Target, a bacterial HIRAN domain-containing protein: MLSLPAAAEVSEHILLQASPLAGFQYYGGKQVWAEMHEGDVLELVREPQNAYDSRAVRVEWHGIKLGYVPRRDNEAVARLMDRGNRLEARISRLSPSRNPWQRILFEVYLPIR

Starting design, a 63-residue minibinder: MKNYDKITLWIKFFMKDGKYFLTIYPETDDGSSEDKTKTYEFEKMSDSREKIREFLREFLESQ

In silico complex, binder last:
């Protein structure tokens, strides 16, 4: 009888939102396009000092700036991060498109355990 | 059974036609396991925690 679970740390993350990446064309995503894959982890970085948007949340892949959480989608993300939550993001779709708004779709997850 | 240091459950929750759905996929410290993704359909929101526990039990037993 295999009744004893492993002593693993279990974490649970629930989907908060899916967003297209804003500003892909202005930053380093083109240079790393071939290296990115669906499922890759993205880092979210608050930029409260951003002159254009005090709710700005920068999106990075392996330290490379890709763009931002869109302004229309960033309020909940920014508020949760400002309260100390460590949100997790990951690429859900990569599409080679002439429209930079269509290139990266990503999901933001909220840890619940 | 394998021993893992960390297991992350990525959970998508939605409602459709009066029913609840959870899609869960595990990620272990040795890699993502998208081929182990499972979706649960259930009638009561209060059953959601039980489905997550059921998923984890079945996943660990299958390893």

The site centered on the target strand from E9 to L15, with E88, R90, E107, Y109 and R113 nearby. The binder's first strand paired with it through backbone hydrogen bonds from I7, L9 and L11, while its second strand and helix added side-chain contacts. All structures and binding changes described here were computed predictions, not experimental observations. Mutated positions always belonged to the binder.

The first mutant carried T8D and W10F, both in the first strand. T8 had hydrogen-bonded to target S11 and touched H13, while W10 had rested against target H13, E88 and Y109. The prediction was that with these mutations the binder would bind worse. No reliable bound structure emerged, so the new contacts were unknown. Aspartate suits strands poorly, a possible cause, though neither mutation was isolated.

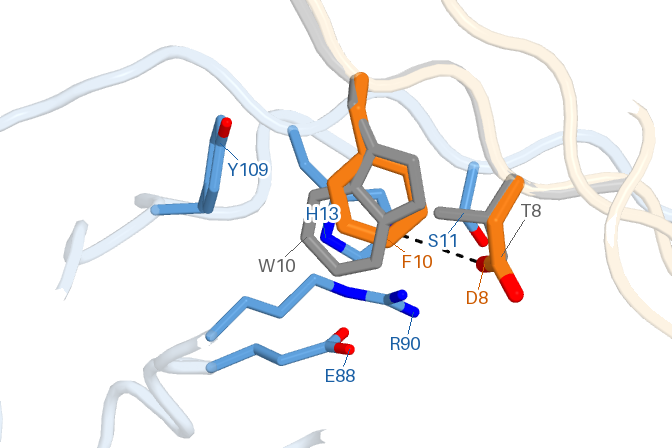
W10F and T8D near target S11, H13, E88 and Y109, with old side chains gray, new ones orange and target residues blue. Each close-up shows one of several predicted models, with close polar atoms joined by dashes; the text follows the consensus of the predictions, so the two can differ.

K12E came with E54Q. K12, in the first strand, had formed a salt bridge with target E107 and lain against L15; helix residue E54 had no lasting target contact. This sequence was predicted to bind far more loosely. Its placement was uncertain, but the charge reversal probably turned attraction to target E107 into repulsion.

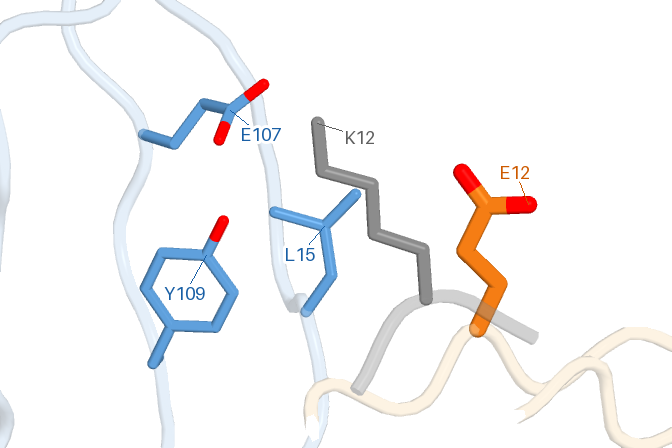
K12E with target L15, E107 and Y109.

The next mutant combined I7Q and R49V. I7 had touched target A8 and made backbone hydrogen bonds with E9 and S11. Helix residue R49 had formed a salt bridge with target E12, close to the like-charged target R113. When introduced, the pair greatly impaired predicted binding and left the interface unresolved. Valine could not keep the salt bridge, and glutamine may have supported the strand less well.

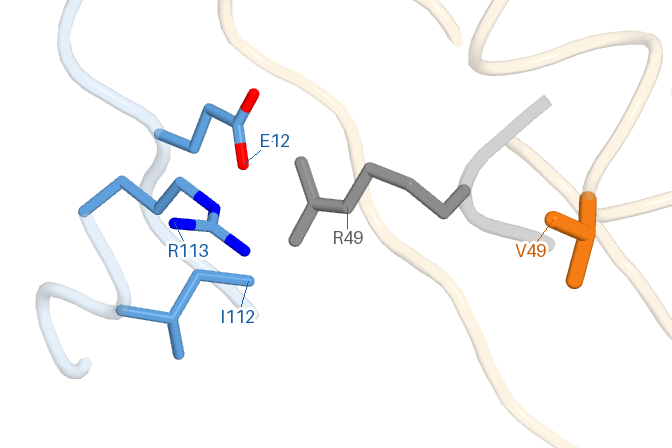
R49V, overlaid on the earlier design's pose, with target E12, I112 and R113.

T8D and K12E together replaced the hydrogen-bond partner of target S11 and the salt-bridge partner of target E107. With both made, the binder was expected to bind far worse. No dependable geometry resulted. Added carboxylates plausibly suited this already acidic part of the target poorly.

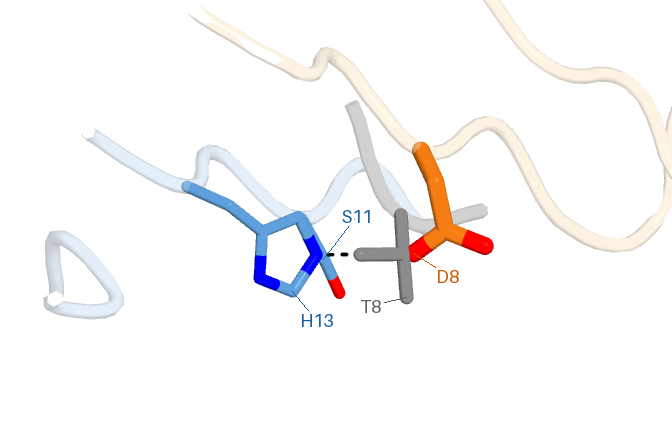
T8D with target S11 and H13.

R49L and I52L changed the helix where it faced target E12, which R49 had paired with and I52 had only grazed. The resulting sequence was computed to bind much more loosely and could not be placed reliably. Leucine offered hydrophobic bulk, probably a poor substitute for a positive charge beside a glutamate.

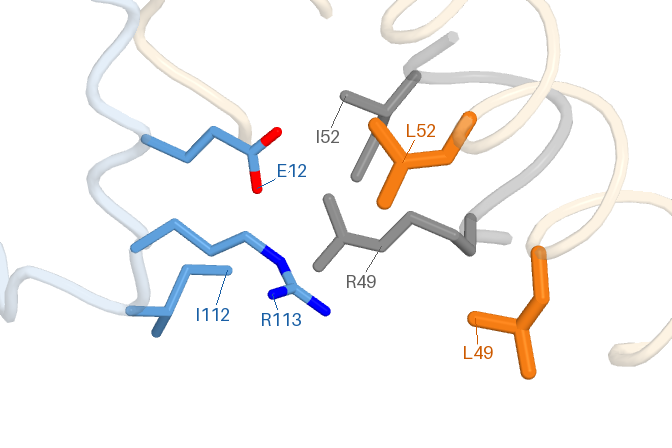
R49L and I52L, overlaid on the earlier design's pose, with target E12, I112 and R113.

I7T and W10N altered the first strand, where I7 had met target A8 and W10 had covered target H13, E88 and Y109. Introducing them severely impaired modelled binding. The new contacts were undetermined. Threonine kept isoleucine's branching, but both mutations removed nonpolar surface that may have supported the pairing.

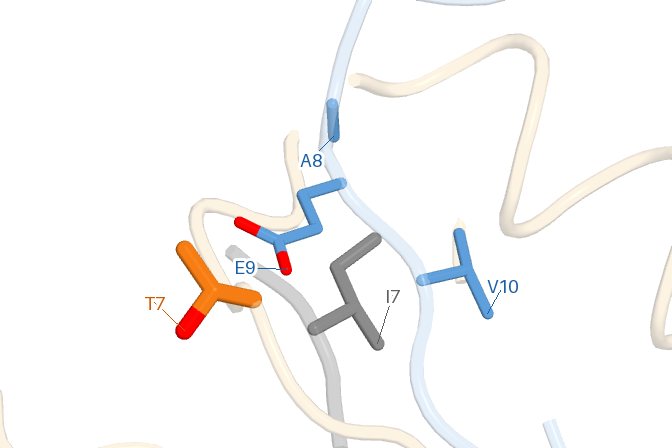
I7T, overlaid on the earlier design's pose, with target A8, E9 and V10.

K2M was paired with L56V. Loop residue K2 had made no consistent target contact, whereas helix residue L56 had leaned on target V10. If both were made, the model indicated, binding would be far worse. The bound arrangement was unclear. The shorter valine may have fallen short of target V10 or weakened the helix.

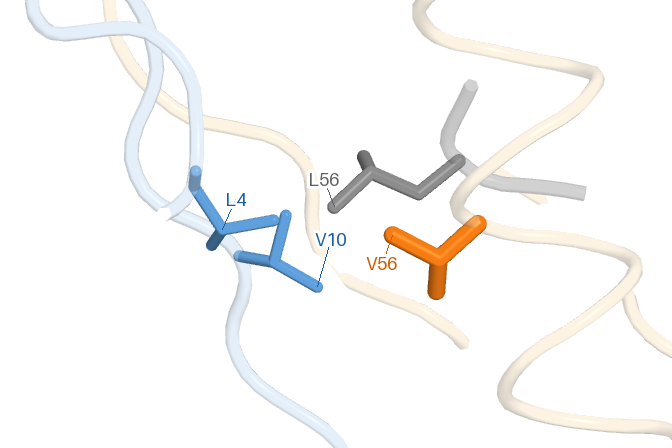
L56V with target L4 and V10.

E50A and F55T changed helix residues that had not steadily touched the target. The sequence containing them was predicted to bind far more loosely, with no trustworthy complex. Interface contacts did not explain this; losing the phenylalanine might have destabilized the binder's own fold.

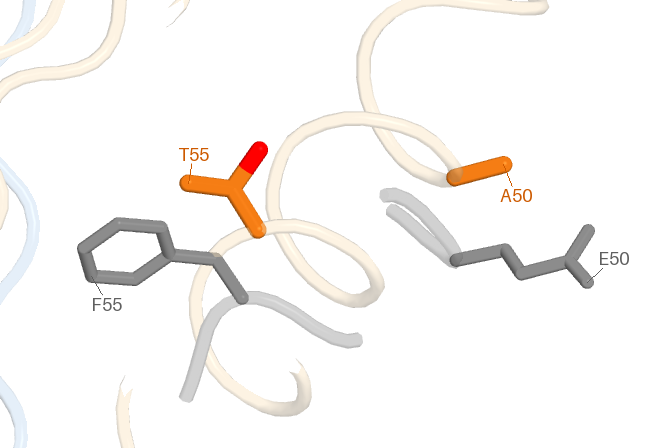
E50A and F55T, with no target residue near enough to draw.

N3A and W10H followed. Loop residue N3 had just brushed target A6, and W10 had lain across target H13, E88 and Y109. In this binder, the mutations strongly impaired predicted binding. No firm structure was available, but histidine, although aromatic, may have been too small and polar for that patch.

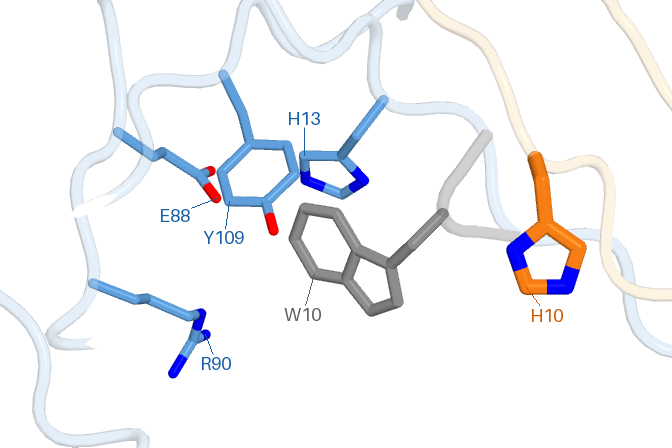
W10H with target H13, E88, R90 and Y109.

Another mutant joined L9P to R49A. L9 had made backbone hydrogen bonds with target S11 and H13 and touched target E12, the salt-bridge partner of binder R49. With these changes, the binder was expected to bind much worse, and its position was unresolved. Proline lacks the amide hydrogen used in strand pairing and alanine lacks the charge, so either could have been responsible.

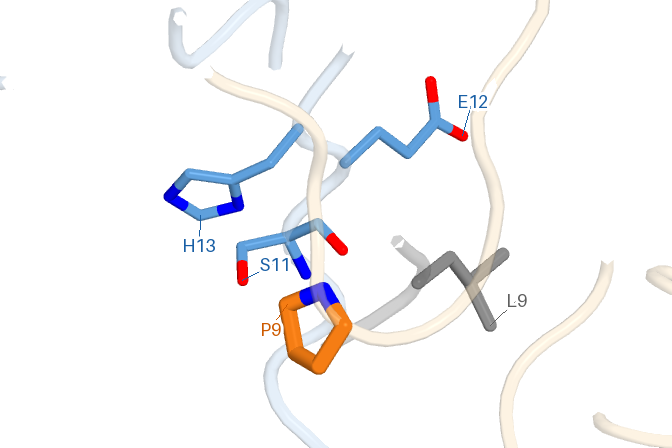
L9P, overlaid on the earlier design's pose, with target S11, E12 and H13.

I11M came with I52Y. I11 had contacted target E12 and I14 and paired through its backbone with H13 and L15; I52 had lightly touched target E12. This sequence was computed to bind more loosely. Its contacts could not be assigned. A flexible methionine may have loosened the strand, or the bulky tyrosine may have crowded its neighbors.

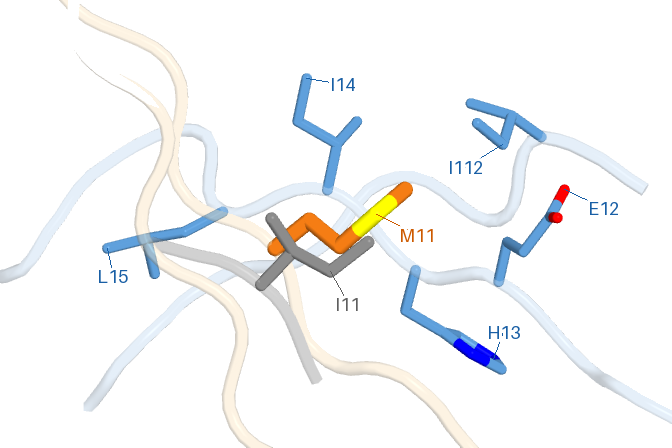
I11M with target E12, H13, I14, L15 and I112.

D5F and W10Q were tried together. Loop residue D5 had made a backbone hydrogen bond with target E9, and W10 had sat against target H13, E88 and Y109. Once introduced, they greatly impaired computed binding, leaving no clear interface. Phenylalanine could in principle keep a backbone bond, so suspicion fell more on the lost ring at position 10, without proof.

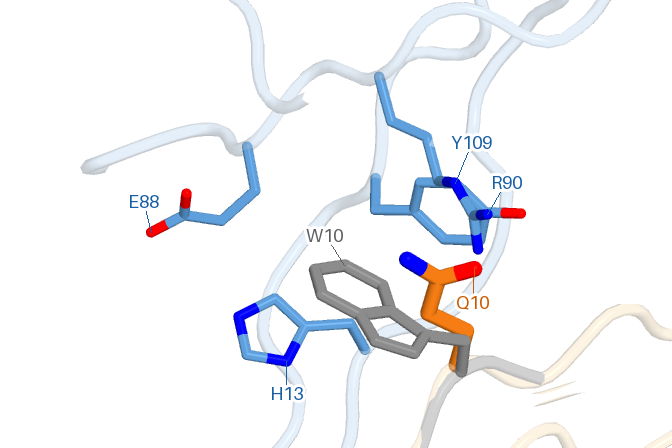
W10Q, overlaid on the earlier design's pose, with target H13, E88, R90 and Y109.

T8S and W10F trimmed the side chain beside target S11 and H13 and the ring over target H13, E88 and Y109. The prediction was that this binder would bind worse. It had no well-defined placement. Serine kept a hydroxyl but lost the methyl group, which may have mattered for strand shape or contact with target H13.

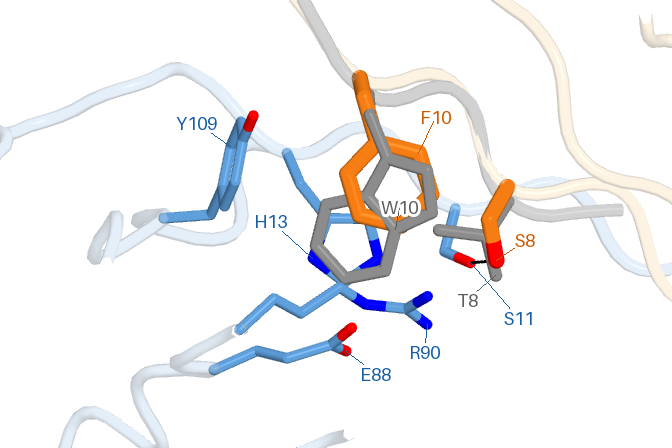
W10F and T8S with target S11, H13, E88, R90 and Y109.

Y25K was combined with G31V. Y25, in the second strand, had lain against target R90 and hydrogen-bonded to it; loop residue G31 had no persistent target contact. The sequence was modelled as binding far more loosely, in no dependable orientation. Lysine may have repelled target R90, and valine may have strained the loop.

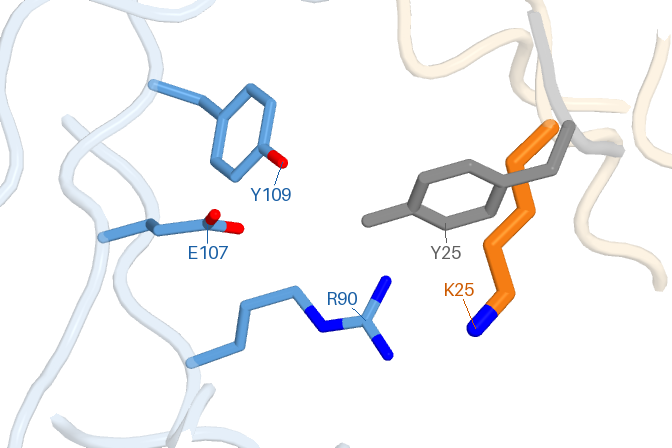
Y25K, overlaid on the earlier design's pose, with target R90, E107 and Y109.

K12E and Y25K replaced the partners of target E107 and R90, respectively. Together they sharply impaired predicted binding. The new contacts were unknown, but in the original arrangement each would have faced a like charge, a likely reason.

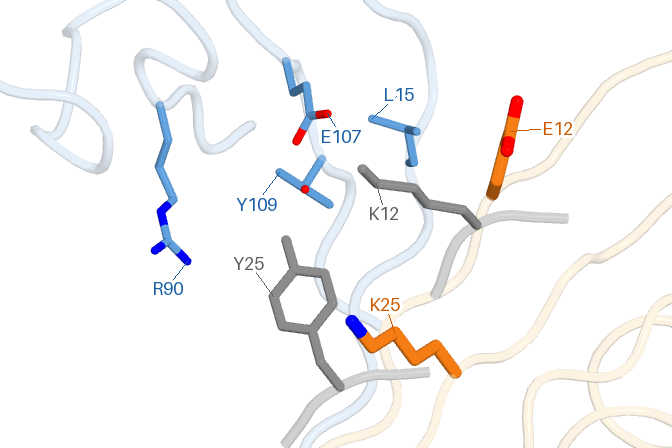
K12E and Y25K with target L15, R90, E107 and Y109.

I11L and Y25Q were next. I11 had touched target E12 and I14 alongside its backbone pairing, and Y25 had both bonded to and rested on target R90. With these mutations, the binder was predicted to bind far better, and it replaced the starting sequence as the best design so far. L11 kept the backbone hydrogen bonds with target H13 and L15 and now nestled against H13, while Q25 kept a hydrogen bond to target R90. Leucine may have fitted the paired strands better, and glutamine offered the arginine a neutral acceptor, but their contributions could not be separated.

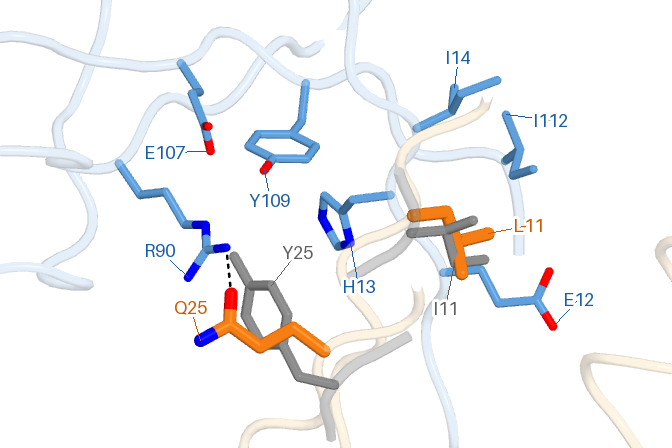
I11L and Y25Q with target E12, H13, I14, R90, E107 and Y109.

W10F and R53D were made on that design. There, W10 had contacted target H13, R90 and Y109, and helix residue R53 had no steady target partner. The new sequence was predicted to bind more tightly and became the best design so far. F10 lay against target H13, E88 and Y109, while D53 likewise had no steady partner. Binder E27 gained a salt bridge with target R90, as Q25 lost its bond to that residue and binder I52 lost contact with target E12. The smaller ring may have let R90 shift toward E27, though R53D could also have contributed. The earlier losses with W10F might therefore have reflected the T8 mutations or the different background.

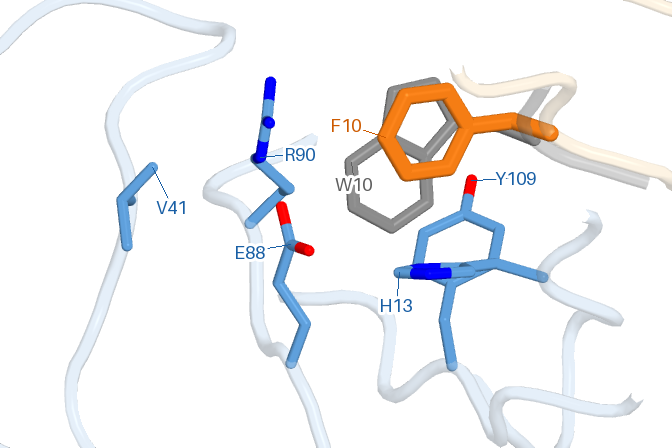
W10F with target H13, V41, E88, R90 and Y109.

L9K and R49E were then added. L9 had touched target V10 and made backbone bonds with S11 and H13; R49 had bridged to target E12 while lying against target R113. Introduced into this binder, they greatly impaired predicted binding and were not kept. No reliable complex emerged. Lysine may have disturbed the nonpolar contact, and glutamate probably repelled target E12, whatever attraction R113 offered.

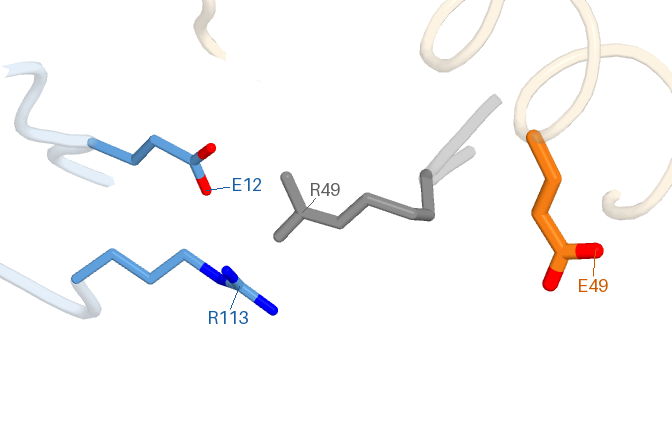
R49E, overlaid on the earlier design's pose, with target E12 and R113.

The best design overall carried W10F, I11L, Y25Q and R53D, had a confidently modelled interface, and was predicted to bind far better than the start.

Final sequence: MKNYDKITLFLKFFMKDGKYFLTIQPETDDGSSEDKTKTYEFEKMSDSREKIDEFLREFLESQ

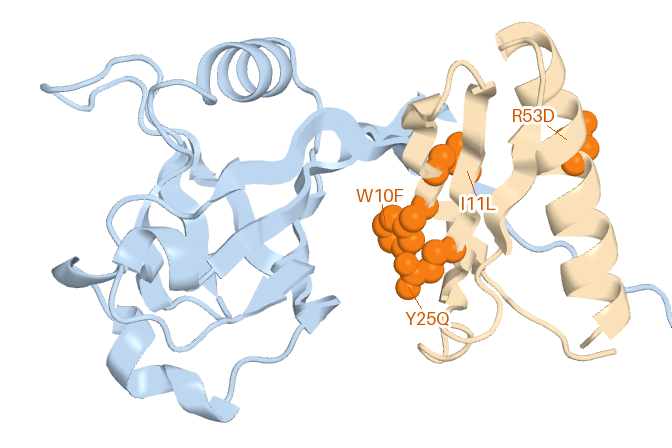
The final complex, with the target pale blue, the binder pale orange and side chains differing from the start as orange spheres.

The predictions favored a binder strand paired with target E9 to L15 through the backbone of binder positions 7, 9 and 11, extended by loop residue D5. Nonpolar side chains lined this pairing: binder I7 met target A8, L9 and L56 met target V10, L11 met target H13, and F13 met target I14. Threonine was preferred at position 8, beside target S11, as was phenylalanine or tryptophan at 10, over target H13 and Y109. Complementary charges surrounded these, with binder K12 facing target E107, R49 facing target E12, and E27 facing target R90 near the neutral binder Q25.

Because mutations came in pairs, each single-position preference remained an inference. The predictions disfavored mutants that removed the positive charge at 12 or 49, put lysine at 25, placed proline or lysine at 9, or made 7 or 10 polar. They also argued against shrinking F55 or L56 in the helix.